# Designing an antibody against an ASCH domain

A tryptophan, the bulkiest of amino acids, sits in a helix on the surface we are considering. It belongs to our target, an ASCH domain-containing protein from the Terrabacteria group.

Here is the target: MYGLFMIEPYGSLILDGFKSYDARSYSTNIRGKIAIIDSKTHLIKGYVTLTDVKEISFKEYVVWHNDAYKDFEIVNNQPSKKYYAWILEKPIKENKKIKVQRLSRNPWINLEGLNGNFEKK

And here is our starting antibody Fv: VH: QVQLVQSGAEMKKPGSSVKVSCKASGGTYDNYVIDWVRQAPGQGLEWMGGINFLYGSTKYAEKFQGRLTITADRATNTAYMELSSLRFEDTAIYYCARGGDRSVGGVPFAYWGQGTLVTVSS VL: DIVMTQSPLSLPVTPGEPASISCRSNQSLIRPGGIPRFNWYLQRPGQSPQVLIYFIKYRFPGVPDRFSGSGSGTDFTLKISRVEAEDVGVYYCMQSLQGPYTFGPGTKVDIK

Structure prediction before any mutation:
Amino acid sequence: MYGLFMIEPYGSLILDGFKSYDARSYSTNIRGKIAIIDSKTHLIKGYVTLTDVKEISFKEYVVWHNDAYKDFEIVNNQPSKKYYAWILEKPIKENKKIKVQRLSRNPWINLEGLNGNFEKK
Amino acid sequence: QVQLVQSGAEMKKPGSSVKVSCKASGGTYDNYVIDWVRQAPGQGLEWMGGINFLYGSTKYAEKFQGRLTITADRATNTAYMELSSLRFEDTAIYYCARGGDRSVGGVPFAYWGQGTLVTVSS
Amino acid sequence: DIVMTQSPLSLPVTPGEPASISCRSNQSLIRPGGIPRFNWYLQRPGQSPQVLIYFIKYRFPGVPDRFSGSGSGTDFTLKISRVEAEDVGVYYCMQSLQGPYTFGPGTKVDIK
């Protein structure tokens, strides 16, 4: 199982069901159940199912990524040639304190490579 | 830990201009918005406009277009608003406000200055 | 412009009792897959406003857990489970979906 590091409040918004897409400037081939990990605390917040990745326009990216003030940056500057919507379904919250060691700036971590089976509860 | 400190109160005549400063400190992210919000005596809150502090891009409420100029000086971490052609109804407390920092970076008006009273009278 | 309304406009309270404030927008503040652009602010007497609740339900750091938010795309509620003396002031809802960003008229909470 892979984990994805996210800053708050975006991880909470996904796990509470408000945000069913995550808009990014890059694609991924990862599919299935993934962990959502708080970038600050490194605690697993919960799990979602990454079902699809769809290429989207810059205009769609701005709408999906939209923070009304922070879209100054996005609207006035297009730093990437391609944008993607990551489709997230079936959010499940994690109630246990499970901390992950972050070894790189990569937003992805392979949880199976950390002391065998990471899903022990 | 984010702090916003504004310039002092101003007494102005109708038709003049006022410039209010807002010095930001204590944040860790450079990409944030400073907004200006005013409150007339006994009234609610009115958004006037904002500036992205990193890129300098601005947005203005249509009501203030042509009279309001918002600028930023990154060297001093200070935003400014200048309101021209002042009227009696421009008497208000003028607040600057900043978006959140780090884990709350998407939260609007997360930190507020102390306010600057601008009184327009003859 | 997105119009925000609040009910009640004045709310006398007894310390220790619950309180509830309603806010309504004339347009949905939730876009599909988007961030809900609805927030609550408190202005205590003689003070600057402060953020309480962002994105409908999330408490800003340092806000006591007696404050809770809920809502849909157009109807929103702030609840105080047990009112304390320091909770007096004017509560504003606010939308940040589209400019001009607009506040509700405020709900003045005061001790009976």
């Amino acid at each position: 199982m892979y984990g994805l590091f996210m800053i708050e409040p975006y991880g909470s918004l996904i796990l509470d069901g408000f945000k069913s897409y995550d808009a990014r400037s890059y694609s991924t081939n990862i599919r299935g159940k993934i962990a959502i990990i708080d970038s600050k605390t490194h605690l697993i917040k919960g799990y979602v199912t990454l079902t699809d990745v769809k290429e989207i326009s810059f205009k769609e990216y701005v709408v999906w990524h939209n923070d009304a003030y922070k879209d100054f940056e996005i609207v006035n500057n297009q730093p990437s040639k391609k944008y993607y919507a990551w489709i997230l379904e079936k959010p499940i919250k994690e109630n246990k304190k499970i901390k992950v060691q972050r070894l790189s700036r990569n937003p992805w971590i392979n949880l199976e490579g950390l002391n065998g089976n990471f899903e022990k509860k | 830990q984010v702090q916003l400190v504004q310039s002092g109160a101003e007494m102005k005549k109708p038709g003049s201009s006022v410039k209010v400063s807002c010095k930001a400190s204590g944040g860790t992210y450079d990409n944030y918005v400073i907004d200006w919000v005013r409150q007339a005596p006994g009234q609610g809150l009115e958004w006037m406009g904002g500036i992205n502090f990193l890129y300098g891009s601005t947005k203005y409420a249509e009501k203030f277009q042509g009279r309001l100029t918002i600028t930023a000086d990154r060297a001093t971490n200070t935003a400014y608003m200048e309101l021209s052609s002042l009227r009696f109804e421009d008497t208000a407390i003028y607040y600057c406000a900043r978006g959140g920092d780090r884990s709350v970076g998407g939260v609007p008006f997360a930190y507020w200055g102390q306010g600057t009273l601008v009184t327009v009278s003859s | 412009d997105i119009v925000m309304t609040q009910s009640p406009l004045s709310l006398p309270v007894t310390p220790g009792e619950p309180a509830s404030i309603s806010c309504r927008s004339n347009q949905s503040l939730i876009r599909p897959g988007g961030i809900p652009r609805f927030n609550w602010y408190l202005q205590r007497p003689g003070q600057s406003p402060q953020v309480l609740i962002y994105f409908i339900k999330y408490r800003f750091p340092g806000v006591p857990d007696r404050f809770s938010g809920s809502g849909s795309g157009t109807d929103f509620t702030l609840k105080i489970s047990r009112v304390e003396a320091e909770d007096v002031g004017v509560y504003y809802c606010m939308q940040s979906l589209q400019g001009p960003y607009t506040f509700g008229p405020g709900t003045k909470v005061d001790i009976k």

That tryptophan is Trp64. Numbering runs sequentially along each chain, following no antibody scheme. Every structure and change in binding here is computed, and none is measured. The starting antibody has no reliable modelled position on the target, and we compare each design with the best so far, the current lead.

## CDR-L1 and the heavy-chain loops

We begin with light-chain G34F, in CDR-L1, and predicted binding is stronger. A defined complex emerges, with the phenylalanine against target Tyr21 and Trp64 and a backbone-to-backbone hydrogen bond to target Phe18. The ring plausibly anchors the loop as glycine cannot. This becomes the current lead.

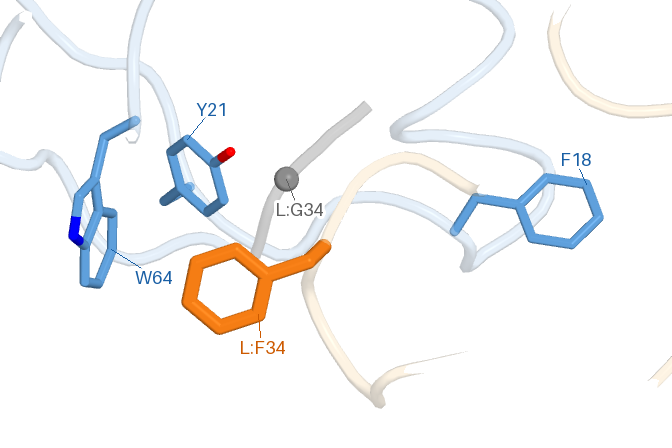
Light-chain G34F with target Phe18, Tyr21 and Trp64, showing the old side chain in gray, the new in orange and the target's residues in blue. Here and below, any dashes link polar atoms that lie close in one sampled model; the text counts only contacts that most of the models share.

Heavy-chain G50R, in CDR-H2, leaves predicted binding about the same. Glycine grazes target Phe72, and arginine only brushes target Tyr69 and Asp71. Elsewhere, heavy-chain Tyr55 gains packing, while heavy-chain Val33 and light-chain Gly33 lose contacts, perhaps an even trade. We keep glycine.

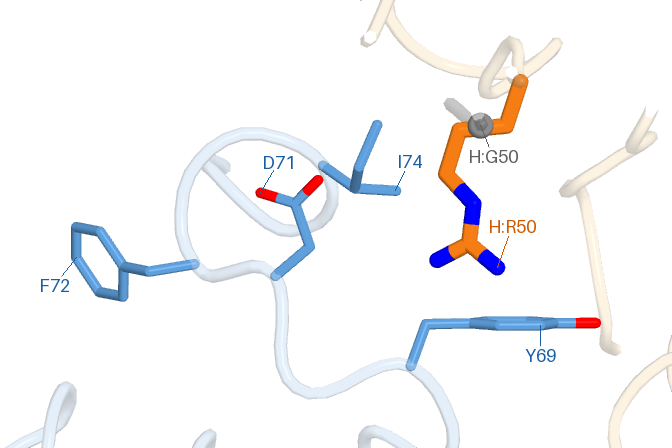
Heavy-chain G50R with target Tyr69, Asp71 and Phe72.

In CDR-H3, heavy-chain G106F is favored by the calculation. Where glycine hardly reaches target Tyr10 and Ala68, the ring rests on Ala68, and heavy-chain Arg102 picks up target Ile7. The extra packing may account for the gain, and we carry the replacement forward.

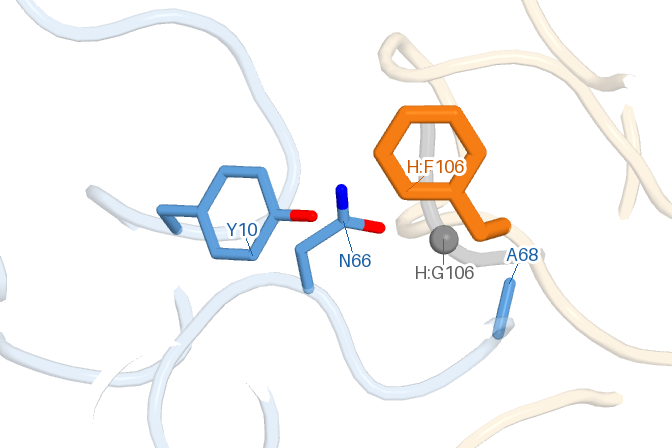
Heavy-chain G106F with target Tyr10, Asn66 and Ala68.

## Around target Leu13 and Phe18

Light-chain I35L gives a poorer predicted binder. Isoleucine lies against target Tyr10, Leu13 and Lys19, whereas with leucine the antibody cannot be placed reliably. Both are hydrophobic and equal in size, so the different branching may be responsible. The current lead stands.

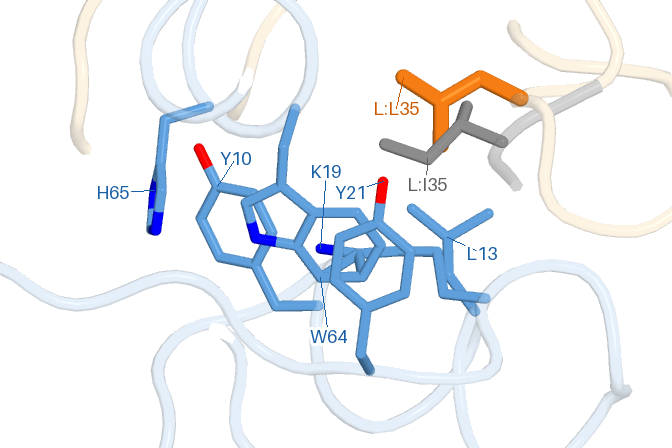
Light-chain I35L with target Tyr10, Leu13 and Lys19.

Now take light-chain R37S and Y58M together: predicted binding is far weaker. In the current lead, Arg37 leans on target Asp67, while Tyr58, in CDR-L2, covers target Ser12 and Leu13 and hydrogen-bonds to Asp16. The new design has no dependable pose. We cannot apportion the blame, and we keep neither replacement.

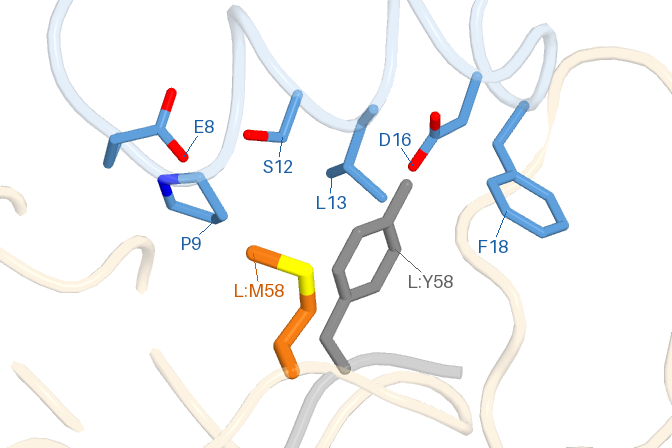
Light-chain Y58M with target Ser12, Leu13 and Asp16.

On its own, light-chain Y58V is expected to reduce affinity greatly. Again the pose becomes uncertain. Valine has no hydroxyl for target Asp16 and is probably too short to cover target Ser12 and Leu13 as the ring does. Tyrosine stays.

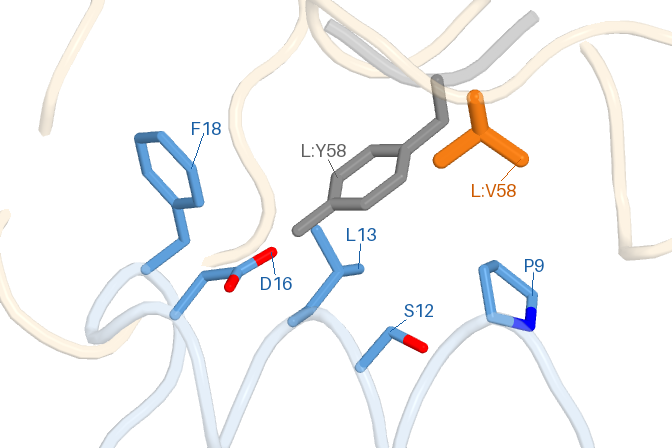
Light-chain Y58V with target Ser12, Leu13 and Asp16.

Pairing heavy-chain K59Y with light-chain P36W is strongly disfavored by the calculation. The lysine meets target Asp71 and Phe72, and the proline meets target Phe18; after replacement, no convincing complex forms in the model. Either large ring might crowd the interface, but this design cannot tell us which. We discard both.

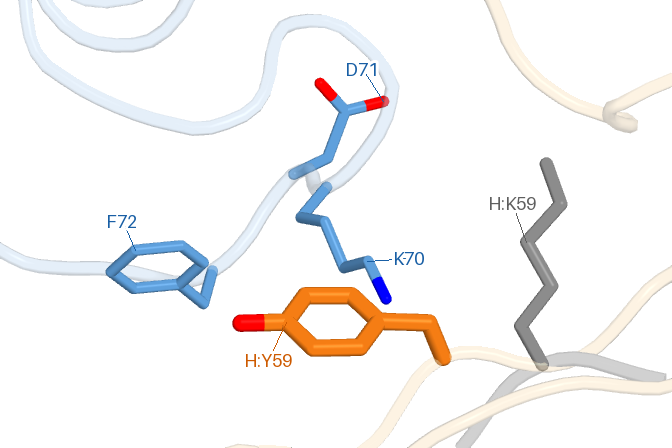
Heavy-chain K59Y with target Lys70, Asp71 and Phe72.

## The CDR-H3 loop

Heavy-chain G99Q is expected to enhance affinity. Glycine makes no lasting contact, but glutamine hydrogen-bonds to the backbone of target Asp67. Its length and amide tip appear to suit a polar group beyond glycine's reach. This design becomes the current lead.

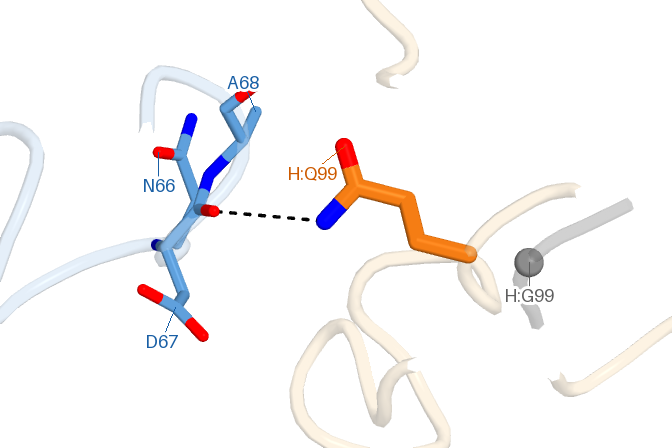
Heavy-chain G99Q with target Asn66, Asp67 and Ala68.

Reversing a charge with heavy-chain R102E makes essentially no difference to predicted binding. Both side chains lie on target Ile7 and Tyr10, although light-chain Lys57 slips off target Phe18. The carbon stem seems to matter more here than the charged tip. We retain arginine.

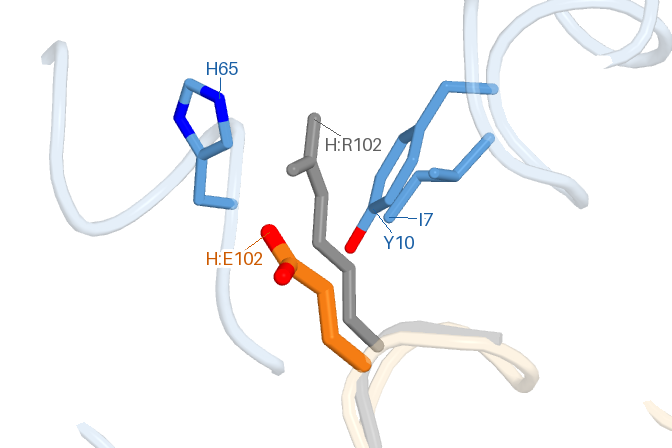
Heavy-chain R102E with target Ile7, Tyr10 and His65.

## The light chain at target Asp16 and Phe18

With light-chain P36T, we get a much poorer predicted binder. Proline sits against target Phe18, and with threonine the model finds no trustworthy arrangement. Proline's ring restricts the backbone, so it may shape CDR-L1 as well as supply a contact. It remains in place.

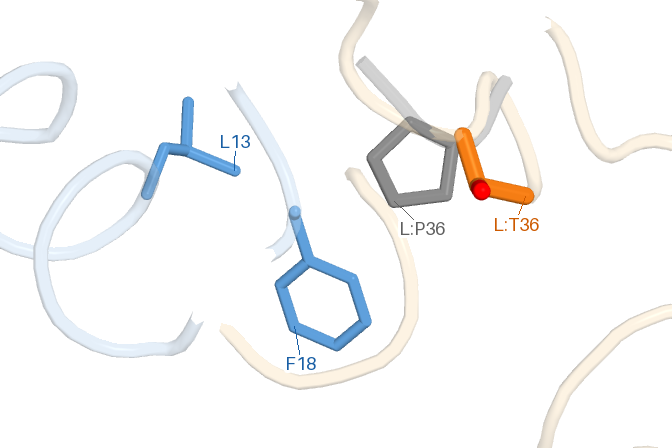
Light-chain P36T, laid onto the earlier design's pose, with target Leu13 and Phe18.

The design combining light-chain F34Y and Y58F is expected to be a weaker binder. Tyr34 keeps the backbone bond to target Phe18 but loses the packing on target Tyr21 and Trp64. Phe58 still covers target Ser12 and Leu13 and adds Pro9, but cannot hydrogen-bond to Asp16. The added hydroxyl, the missing one or both could be costly, and neither replacement is kept.

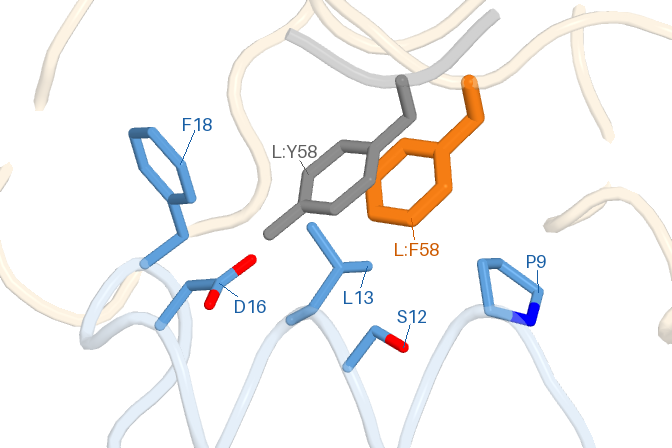
Light-chain Y58F with target Pro9, Ser12, Leu13 and Asp16.

Next door, light-chain K57S is disfavored by the calculation. Lysine forms a salt bridge with target Asp16 and runs alongside target Phe18, while serine holds no steady contact. Both reach and positive charge probably help, and lysine stays.

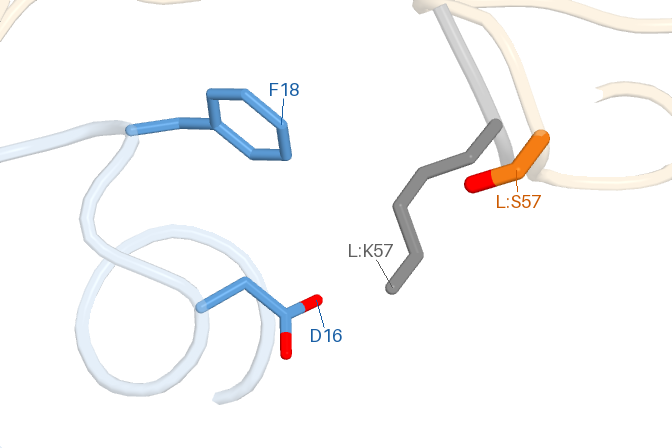
Light-chain K57S with target Asp16 and Phe18.

## The target stretch from Val63 to Phe72

Heavy-chain N52L with light-chain R37Q yields a better predicted binder. Asparagine only skims target Phe72, whereas leucine nestles against Tyr69 and Phe72, a natural match for a hydrophobic side chain. Glutamine preserves arginine's packing on target Asp67 and adds a hydrogen bond. Elsewhere, hydrogen bonds to target Asn66 and Lys70 appear, while some packing on target Trp64 and Pro9 goes. We cannot divide the credit, and both replacements join the current lead.

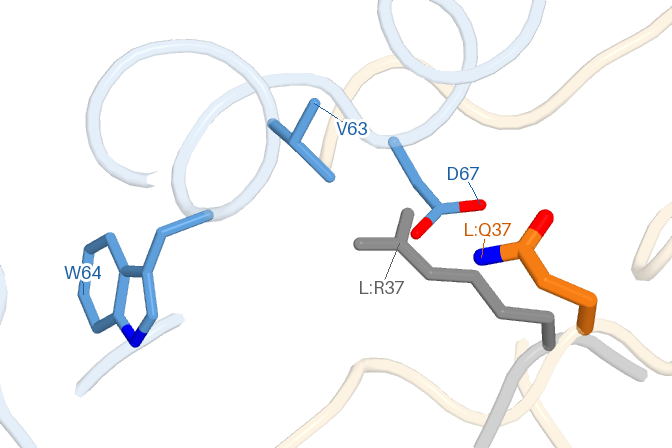
Light-chain R37Q with target Val63, Trp64 and Asp67.

When heavy-chain G50R comes with light-chain I35E, predicted binding is stronger. Unlike glycine, Arg50 presses on target Asp71 and Phe72, forming a salt bridge with Asp71. Glu35 keeps isoleucine's contacts with target Leu13 and Lys19 and adds a salt bridge to that lysine. It also lies near the like charge of target Asp67, which loses its hydrogen bond to light-chain Gln37.

The new charge pairs may outweigh those costs. G50R alone is neutral in an earlier background, but its contacts differ here, so we cannot credit glutamate alone. Both go forward.

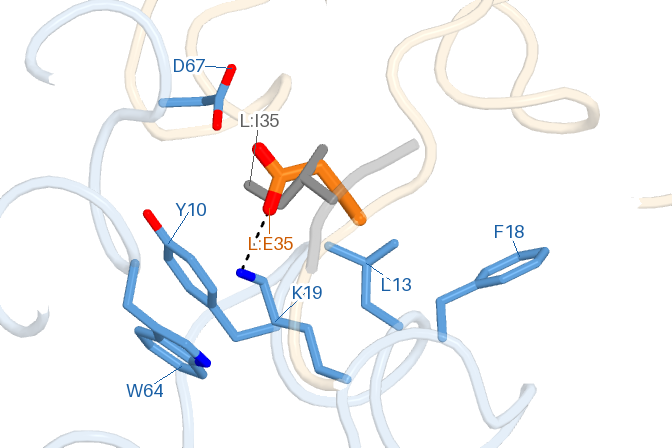
Light-chain I35E with target Leu13, Lys19 and Asp67.

Heavy-chain F106G restores the original glycine, and expected affinity is about unchanged. The ring's packing on target His65 and Asn66 vanishes, but the light chain gains hydrogen bonds to target Phe18 and Asp67 and packing on Pro9. These may compensate, making the ring dispensable in this setting. The current lead keeps phenylalanine.

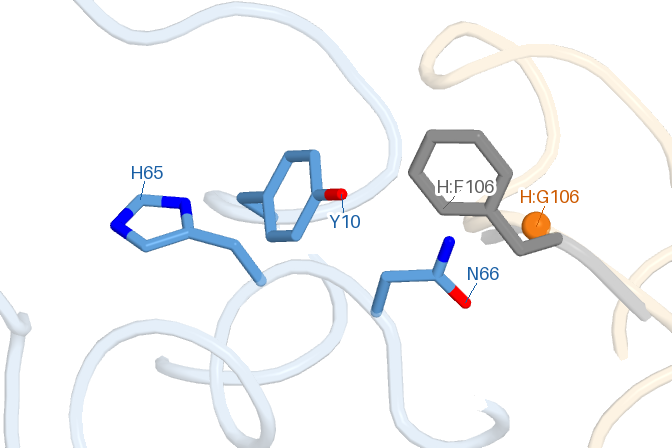
Heavy-chain F106G with target Tyr10, His65 and Asn66.

## The interface as a whole

The best design carries heavy-chain G50R, N52L, G99Q and G106F, with light-chain G34F, I35E and R37Q. It is a far better predicted binder than the start, and its interface is modelled with confidence.

Here is its sequence: VH: QVQLVQSGAEMKKPGSSVKVSCKASGGTYDNYVIDWVRQAPGQGLEWMGRILFLYGSTKYAEKFQGRLTITADRATNTAYMELSSLRFEDTAIYYCARQGDRSVGFVPFAYWGQGTLVTVSS VL: DIVMTQSPLSLPVTPGEPASISCRSNQSLIRPGFEPQFNWYLQRPGQSPQVLIYFIKYRFPGVPDRFSGSGSGTDFTLKISRVEAEDVGVYYCMQSLQGPYTFGPGTKVDIK

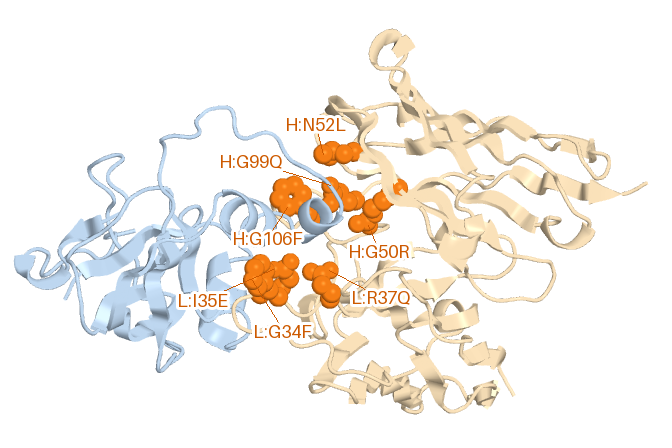
The whole final complex, with the target pale blue, the binder pale orange and side chains that differ from the start as orange spheres.

So what does this target want? Around its Leu13, Asp16 and Phe18, the predictions favor light-chain Tyr58 for its ring and probably its hydroxyl, Lys57 for its reach and charge, and Pro36 for its compact rigidity. They also favor a phenylalanine at light-chain position 34, near target Trp64, and a long amide at heavy-chain position 99, near target Asn66 and Asp67.

On the evidence of paired replacements, they favor hydrophobic heavy-chain Leu52 against target Tyr69 and Phe72, polar light-chain Gln37 beside target Asp67, and complementary charges: heavy-chain Arg50 for target Asp71, and light-chain Glu35 for target Lys19. Heavy-chain positions 102 and 106 look more forgiving.

What the predictions discourage lies mainly in the light chain: short side chains at positions 57 and 58, giving up the proline at 36, and even the seemingly conservative leucine at 35.